The binder covers a largely helical surface of a bacterial DUF4440 domain-containing protein, where acidic and amide side chains mix with nonpolar ones, and extends onto neighboring strands and loops. It is a nanobody, and residues are numbered sequentially along each chain. All structures and outcomes are computational predictions, with no experimental confirmation.

Target sequence: MELTQYTDEQLWEIGNALMDNLMQASTEIDHQSHVQDFTQRLSDIVQPEYFERVVKKYQQEKGLFTARTPVDIFRRESSVAFVWKQGFSLAKGEFVAEMVMMKVDGRWLVDHAAVF

Starting binder sequence: QVQLVESGGALVQPGGSLRLSCAASGFTFIISIMKWYRQAPGKEREWVAAIIIEAGQTTYEDSVKGRFTISRDDARNTVYLQMNSLKPEDTAVYYCAATARYKNVGGYQLQYKKHWGQGTQVTVSS

Folding the sequences together gives this model.
């Protein structure tokens, strides 16, 4: 794993793009696009039925994602974790958005993503 | 606002090739991802391919792997879909989509919007 070759700016750009995709696909209830860059482990967890149940619930309770504001980046031995502040259209206050990415066979893959 | 223009759709015989283009334009945005989708008559629109712009990382739907290649021309904000070994099942309207971030004053609150082109028809027929 060669994370030392990347600047924080480069990692943010990659992480933001991965998060943009998975969140937009979630808004559209588009499972195929949502998991397009997931690790196999995460893909096995986020199956279509589970995905639809989670999305319909948060959209009913909180609405749609609004602004996502970077908070910090955390370099691990073989992965990078990100934290953002996340808003919703029908909920007051700030929520936590987090994501972990790792490089697998030359590709950046998402191994964890959550909003709470 | 982001504007997407697809081109290159045509009538092609089975086994043939086409190259689709999607040109993105607009002011004050960062495009993070560009994708190709397609919609055959009577079917739902389906994802075909994506590219993460910063990483140059490409991903494909299983049925097109090895036959289709997404690529980019960073200088022109243009993405291509090279389609080889075309089959009648590839007949569809092909749409380009982009996910963009818009900077505002201060640079900290980005609004993420997905933008669609108007589509280009690809017909694979004997």

Each variant is built on and compared with the reference, the best design so far, initially the starting binder. All mutations are in the binder.

## Variant 1: S32R

Ser32 in CDR1 rests against target Ala17 and hydrogen-bonds to Asp20. S32R is predicted to be affinity-reducing. The arginine forms salt bridges with target Glu13 and Asp20 and contacts Asn16 and Ala17, but binder Arg101 loses its bridge to Asp20. The two arginines may compete for the same acids.

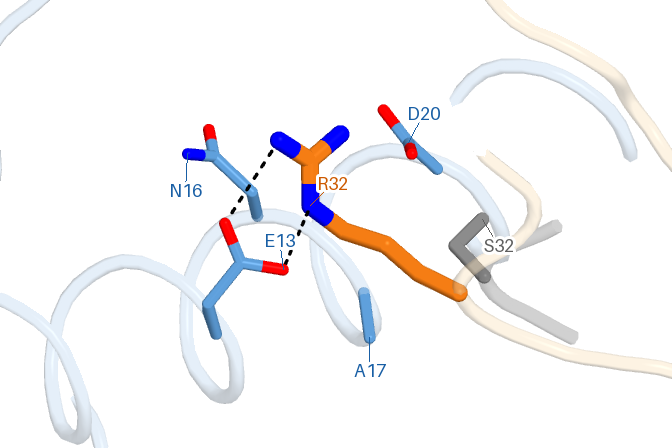
S32R near target Glu13, Asn16, Ala17 and Asp20, with the old side chain gray, the new one orange and target residues blue. Dashes in these pictures mark polar contacts in a single prediction; the description keeps to bonds found in a majority of the models.

## Variant 2: R101E

Arg101 in CDR3 forms salt bridges with target Glu13 and Asp20. If R101E is introduced, binding is expected to weaken greatly. The binder can no longer be placed reliably, probably because a carboxylate facing these acids turns attraction into repulsion.

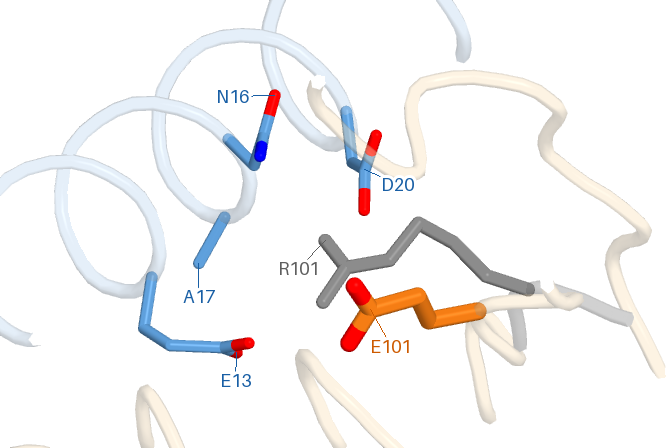
R101E laid onto the reference pose, with target Glu13, Asn16, Ala17 and Asp20.

## Variant 3: S32E

S32E places an acid where the serine meets target Ala17 and Asp20. Modeling suggests that the binder loses much of its affinity. No dependable binding arrangement emerges; extra bulk and a negative charge beside target Asp20 are plausible causes.

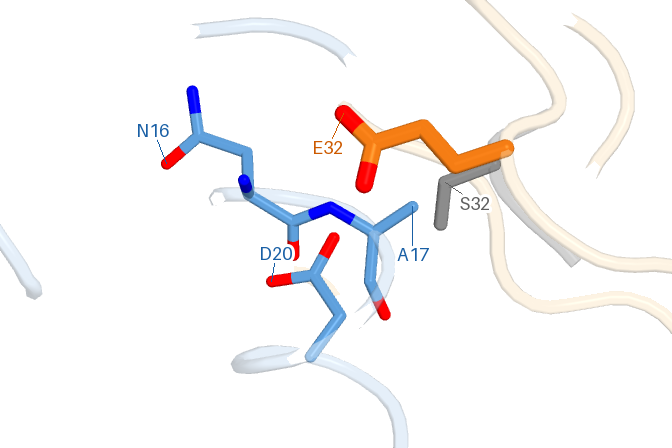
S32E with target Asn16, Ala17 and Asp20.

## Variant 4: Q57P

Gln57 in CDR2 hydrogen-bonds to target Asp37 and the Trp108 backbone while lying against Arg107 and Trp108. Predicted affinity following Q57P turns out far lower. The binding geometry becomes uncertain. Proline cannot supply these hydrogen bonds and may also distort the loop.

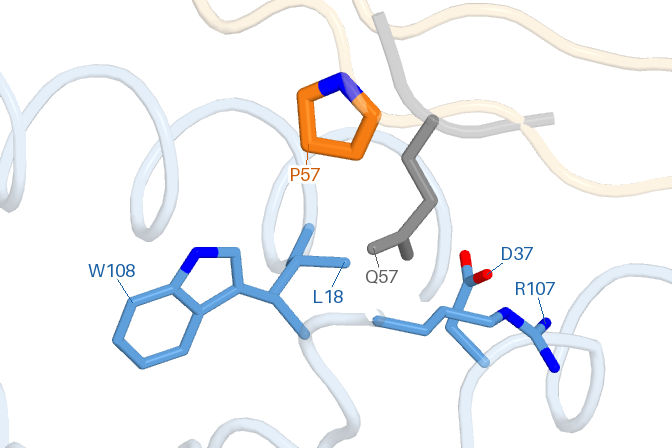
Q57P with target Leu18, Asp37, Arg107 and Trp108.

## Variant 5: T99I

Thr99 in CDR3 contacts target Asp20. Under T99I, computed affinity moves upward, and this variant becomes the reference. Ile99 reaches target Asn21 and Gln24 as well as Asp20, suggesting that a larger, still β-branched side chain fits the helix better. Elsewhere, binder Glu54 and Ala55 gain contact with target Ile14, and binder Gln109 with target Ala67.

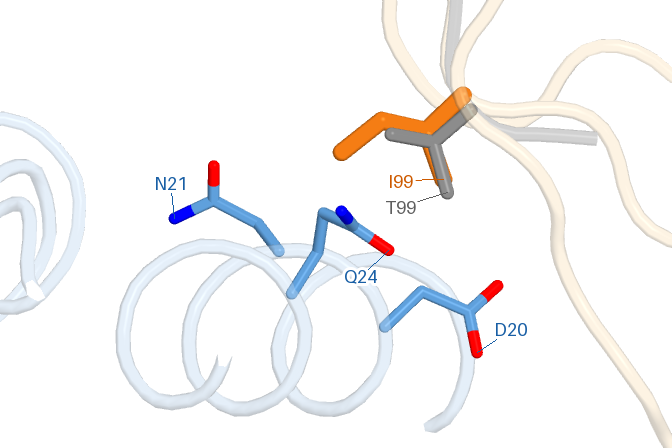
T99I with target Asp20, Asn21 and Gln24.

## Variant 6: E54K

Glu54 in CDR2 lies against target Glu13 and Ile14. In the E54K variant, predicted recognition of the target is poorer. Lys54 forms a salt bridge with Glu13 but leaves Ile14. Binder Ser32 also loses target Ala17 and Asp20, and binder Lys35 loses its hydrogen bond to target Ser33, which together may outweigh the new charge pair.

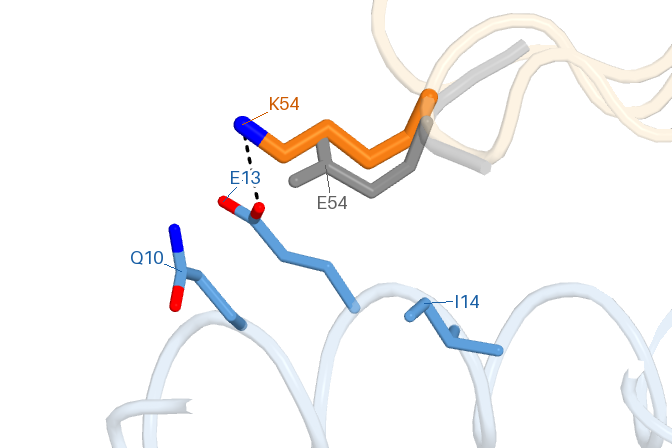
E54K with target Gln10, Glu13 and Ile14.

## Variant 7: A55I

Ala55 in CDR2 touches target Ile14. A55I is predicted to be affinity-enhancing and joins T99I in the reference. Ile55 contacts both Ile14 and Trp108 of the target, probably burying more nonpolar surface. Binder Glu54 also loses its packing against target Glu13 and Ile14, possibly easing repulsion between the acids.

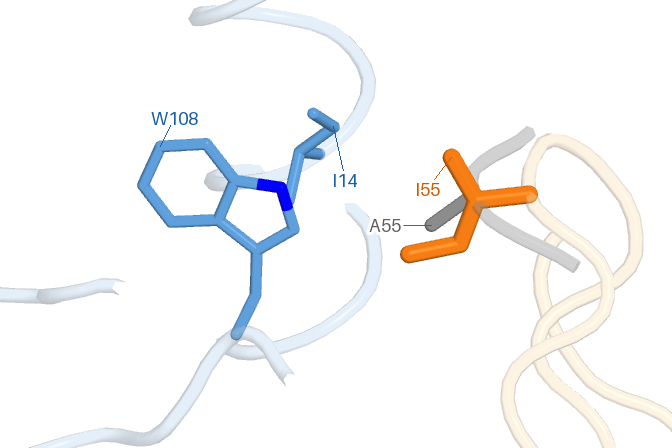
A55I with target Ile14 and Trp108.

## Variant 8: Q57N

Q57N shortens the amide side chain that links target Asp37, Arg107 and Trp108. If it is introduced, binding is expected to weaken sharply. Asn57 keeps only the hydrogen bond to Asp37, the binder shifts, and its Thr59 loses a bond to that same aspartate. Asparagine appears too short to span the site.

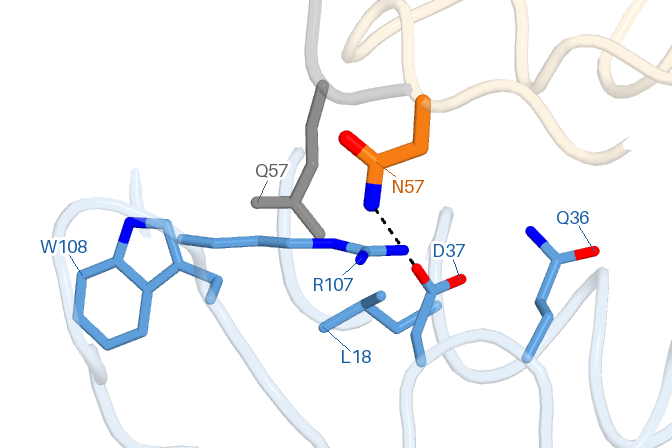
Q57N with target Leu18, Gln36, Asp37, Arg107 and Trp108.

## Variant 9: R101W

In the current reference, Arg101 contacts target Asn16 and pairs with Asp20, close to the like-charged Arg68. Modeling suggests a large loss of affinity upon R101W. The tryptophan only grazes Asp20, and binder Leu110 and Gln111 lose contact with target Pro70 and Ala67, respectively. Aromatic bulk apparently cannot replace the salt bridge.

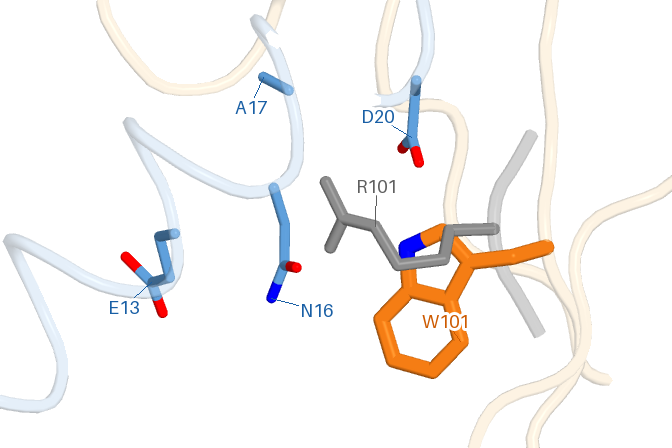
R101W with target Glu13, Asn16, Ala17 and Asp20.

## Variant 10: E54D

Binder Glu54 now makes only marginal contact with target Glu13. Computed affinity following E54D turns out essentially unchanged, and the mutation is not carried forward. Asp54 sits near the like-charged Glu13, while binder Tyr112 gains contact with target Met23. Exchanging acids at a loosely engaged position probably matters little.

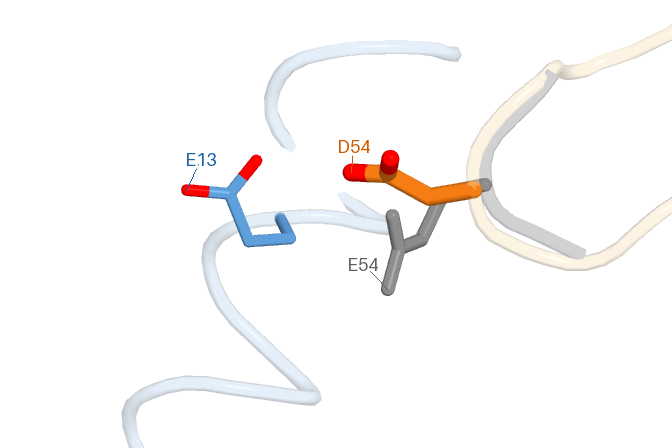
E54D with target Glu13.

## Variant 11: K114S

Lys114 in CDR3 lies against target Gln24 and Glu28, forming a salt bridge with the latter. Under K114S, predicted affinity rises, and the mutation enters the reference. Ser114 hydrogen-bonds to both residues, and binder Trp47 gains a hydrogen bond to target Gln36, although some contacts elsewhere are lost. A short hydroxyl side chain may cost less to immobilize than a flexible lysine.

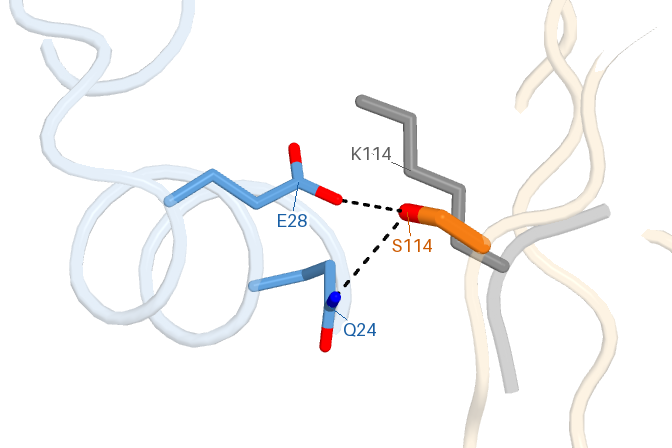
K114S with target Gln24 and Glu28.

## Variant 12: Q111P

Gln111 in CDR3 rests on target Ala67. In the Q111P variant, modeled recognition is poorer. Pro111 makes no consistent target contact, and neighboring Leu110 loses its backbone hydrogen bond with target Arg68. Proline likely disturbs the alignment of CDR3 along this strand.

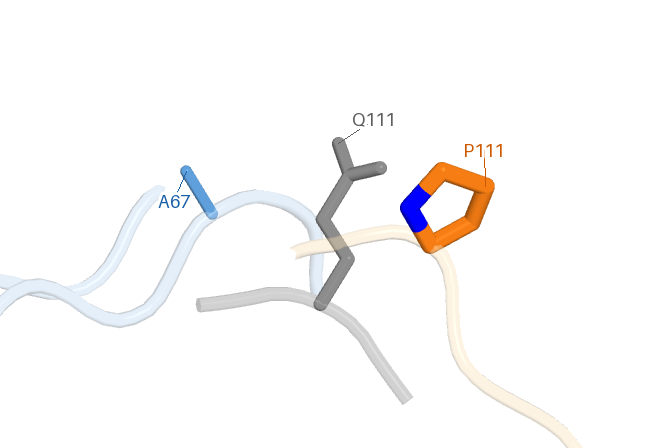
Q111P with target Ala67.

## Variant 13: Q57N

Q57N is now applied to the reference containing Ser114, where Gln57 still engages target Asp37, Arg107 and Trp108. The mutation is predicted to be strongly affinity-reducing. Asn57 again retains only the Asp37 bond, and binder Thr59 loses its hydrogen bonds to target Asp37 and Arg107. Glutamine's reach seems to matter in both backgrounds.

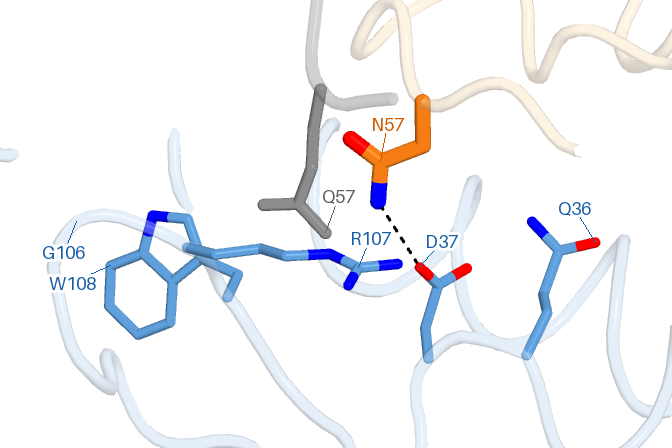
Q57N with target Gln36, Asp37, Gly106, Arg107 and Trp108.

## Variant 14: I99P

Binder Ile99 covers target Asp20, Asn21 and Gln24. If I99P is introduced, binding is expected to weaken severely. Pro99 touches only Gln24, and binder Leu110 loses its backbone bond to target Arg68 and its contact with Pro70. The proline ring probably both reduces local packing and reshapes CDR3.

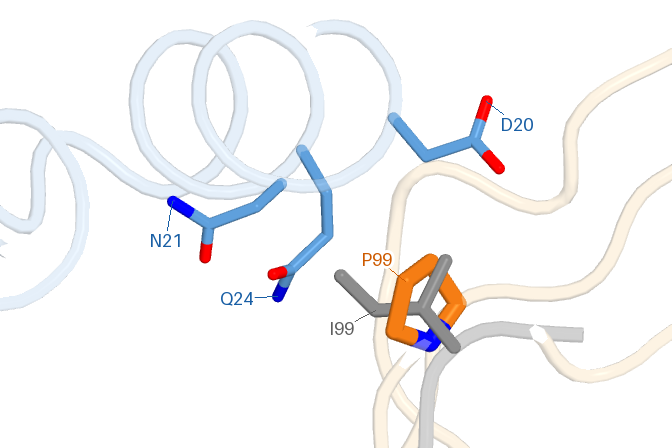
I99P with target Asp20, Asn21 and Gln24.

## Variant 15: I99L

I99L moves the branch point of the side chain facing target Asp20, Asn21 and Gln24. Modeling suggests that the binder loses affinity. Leu99 keeps Asp20 and Gln24 but misses Asn21, and binder Tyr112 loses target Met23. Since leucine and isoleucine are isomers, shape is the likely explanation.

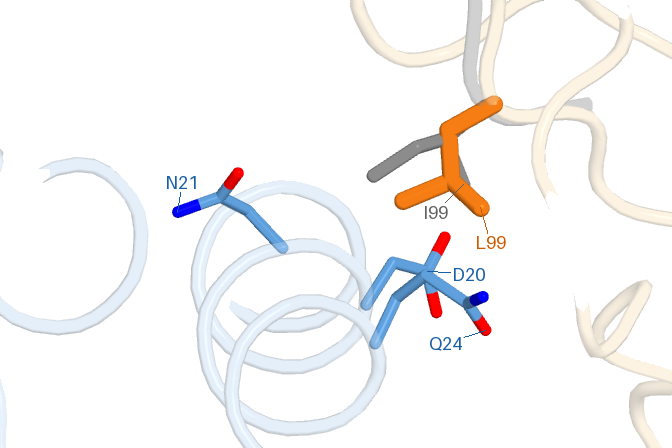
I99L with target Asp20, Asn21 and Gln24.

## Variant 16: A50Q

Ala50 in CDR2 just brushes target Gln36. Predicted affinity following A50Q turns out much lower. Gln50 hydrogen-bonds to target Ser33 and Asp37 and contacts Gln36, while binder Trp47 and Ser114 lose hydrogen bonds to target Gln36 and Gln24, respectively. These exchanges do not explain so large a drop, though crowding may contribute.

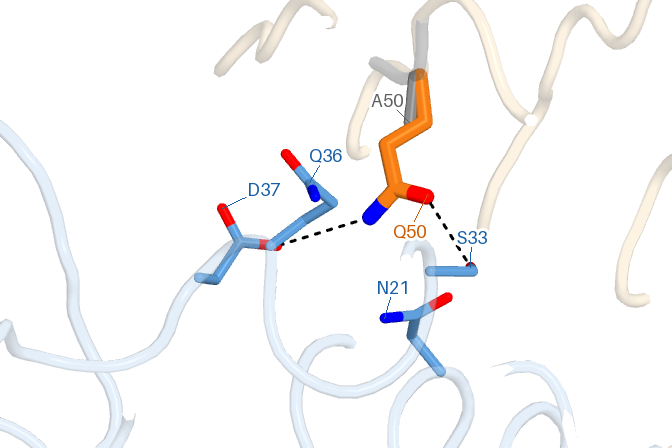
A50Q with target Asn21, Ser33, Gln36 and Asp37.

## Resulting design and target preferences

The best design is T99I+A55I+K114S, from variant 11. It is predicted to bind far better than the starting binder, with a confidently modeled interface.

Final binder sequence: QVQLVESGGALVQPGGSLRLSCAASGFTFIISIMKWYRQAPGKEREWVAAIIIEIGQTTYEDSVKGRFTISRDDARNTVYLQMNSLKPEDTAVYYCAAIARYKNVGGYQLQYKSHWGQGTQVTVSS

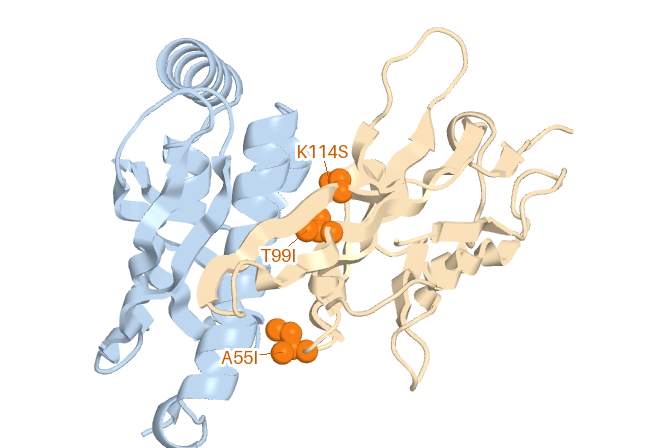
The final complex, with the target pale blue, the binder pale orange and the side chains introduced by T99I+A55I+K114S as orange spheres.

The predictions favor two polar anchors in the binder: a positively charged arginine at 101 paired with target Asp20, and a glutamine at 57, long enough to link target Asp37 with Arg107 and Trp108. They also favor isoleucine at 99, against target Asp20, Asn21 and Gln24, and at 55, against target Ile14. Small side chains are preferred at three other binder positions: serine at 32 to hydrogen-bond with target Asp20, serine at 114 for target Gln24 and Glu28, and alanine at 50.

Binder residues 109 to 111 follow the target strand from Ala67 to Pro70, including a backbone hydrogen bond that appears worth preserving. Binder Lys35, Tyr37, Trp47, Thr59 and Tyr112 are among the other contributors to the modeled interface, although no variant tests them.

The predictions disfavor acids at binder positions 32 and 101, tryptophan at 101, proline at 57, 99 or 111, and even the conservative changes Q57N and I99L. New polar contacts alone are a poor guide on this surface: S32R, E54K and A50Q each add salt bridges or hydrogen bonds, yet each loses contacts elsewhere and lowers predicted affinity.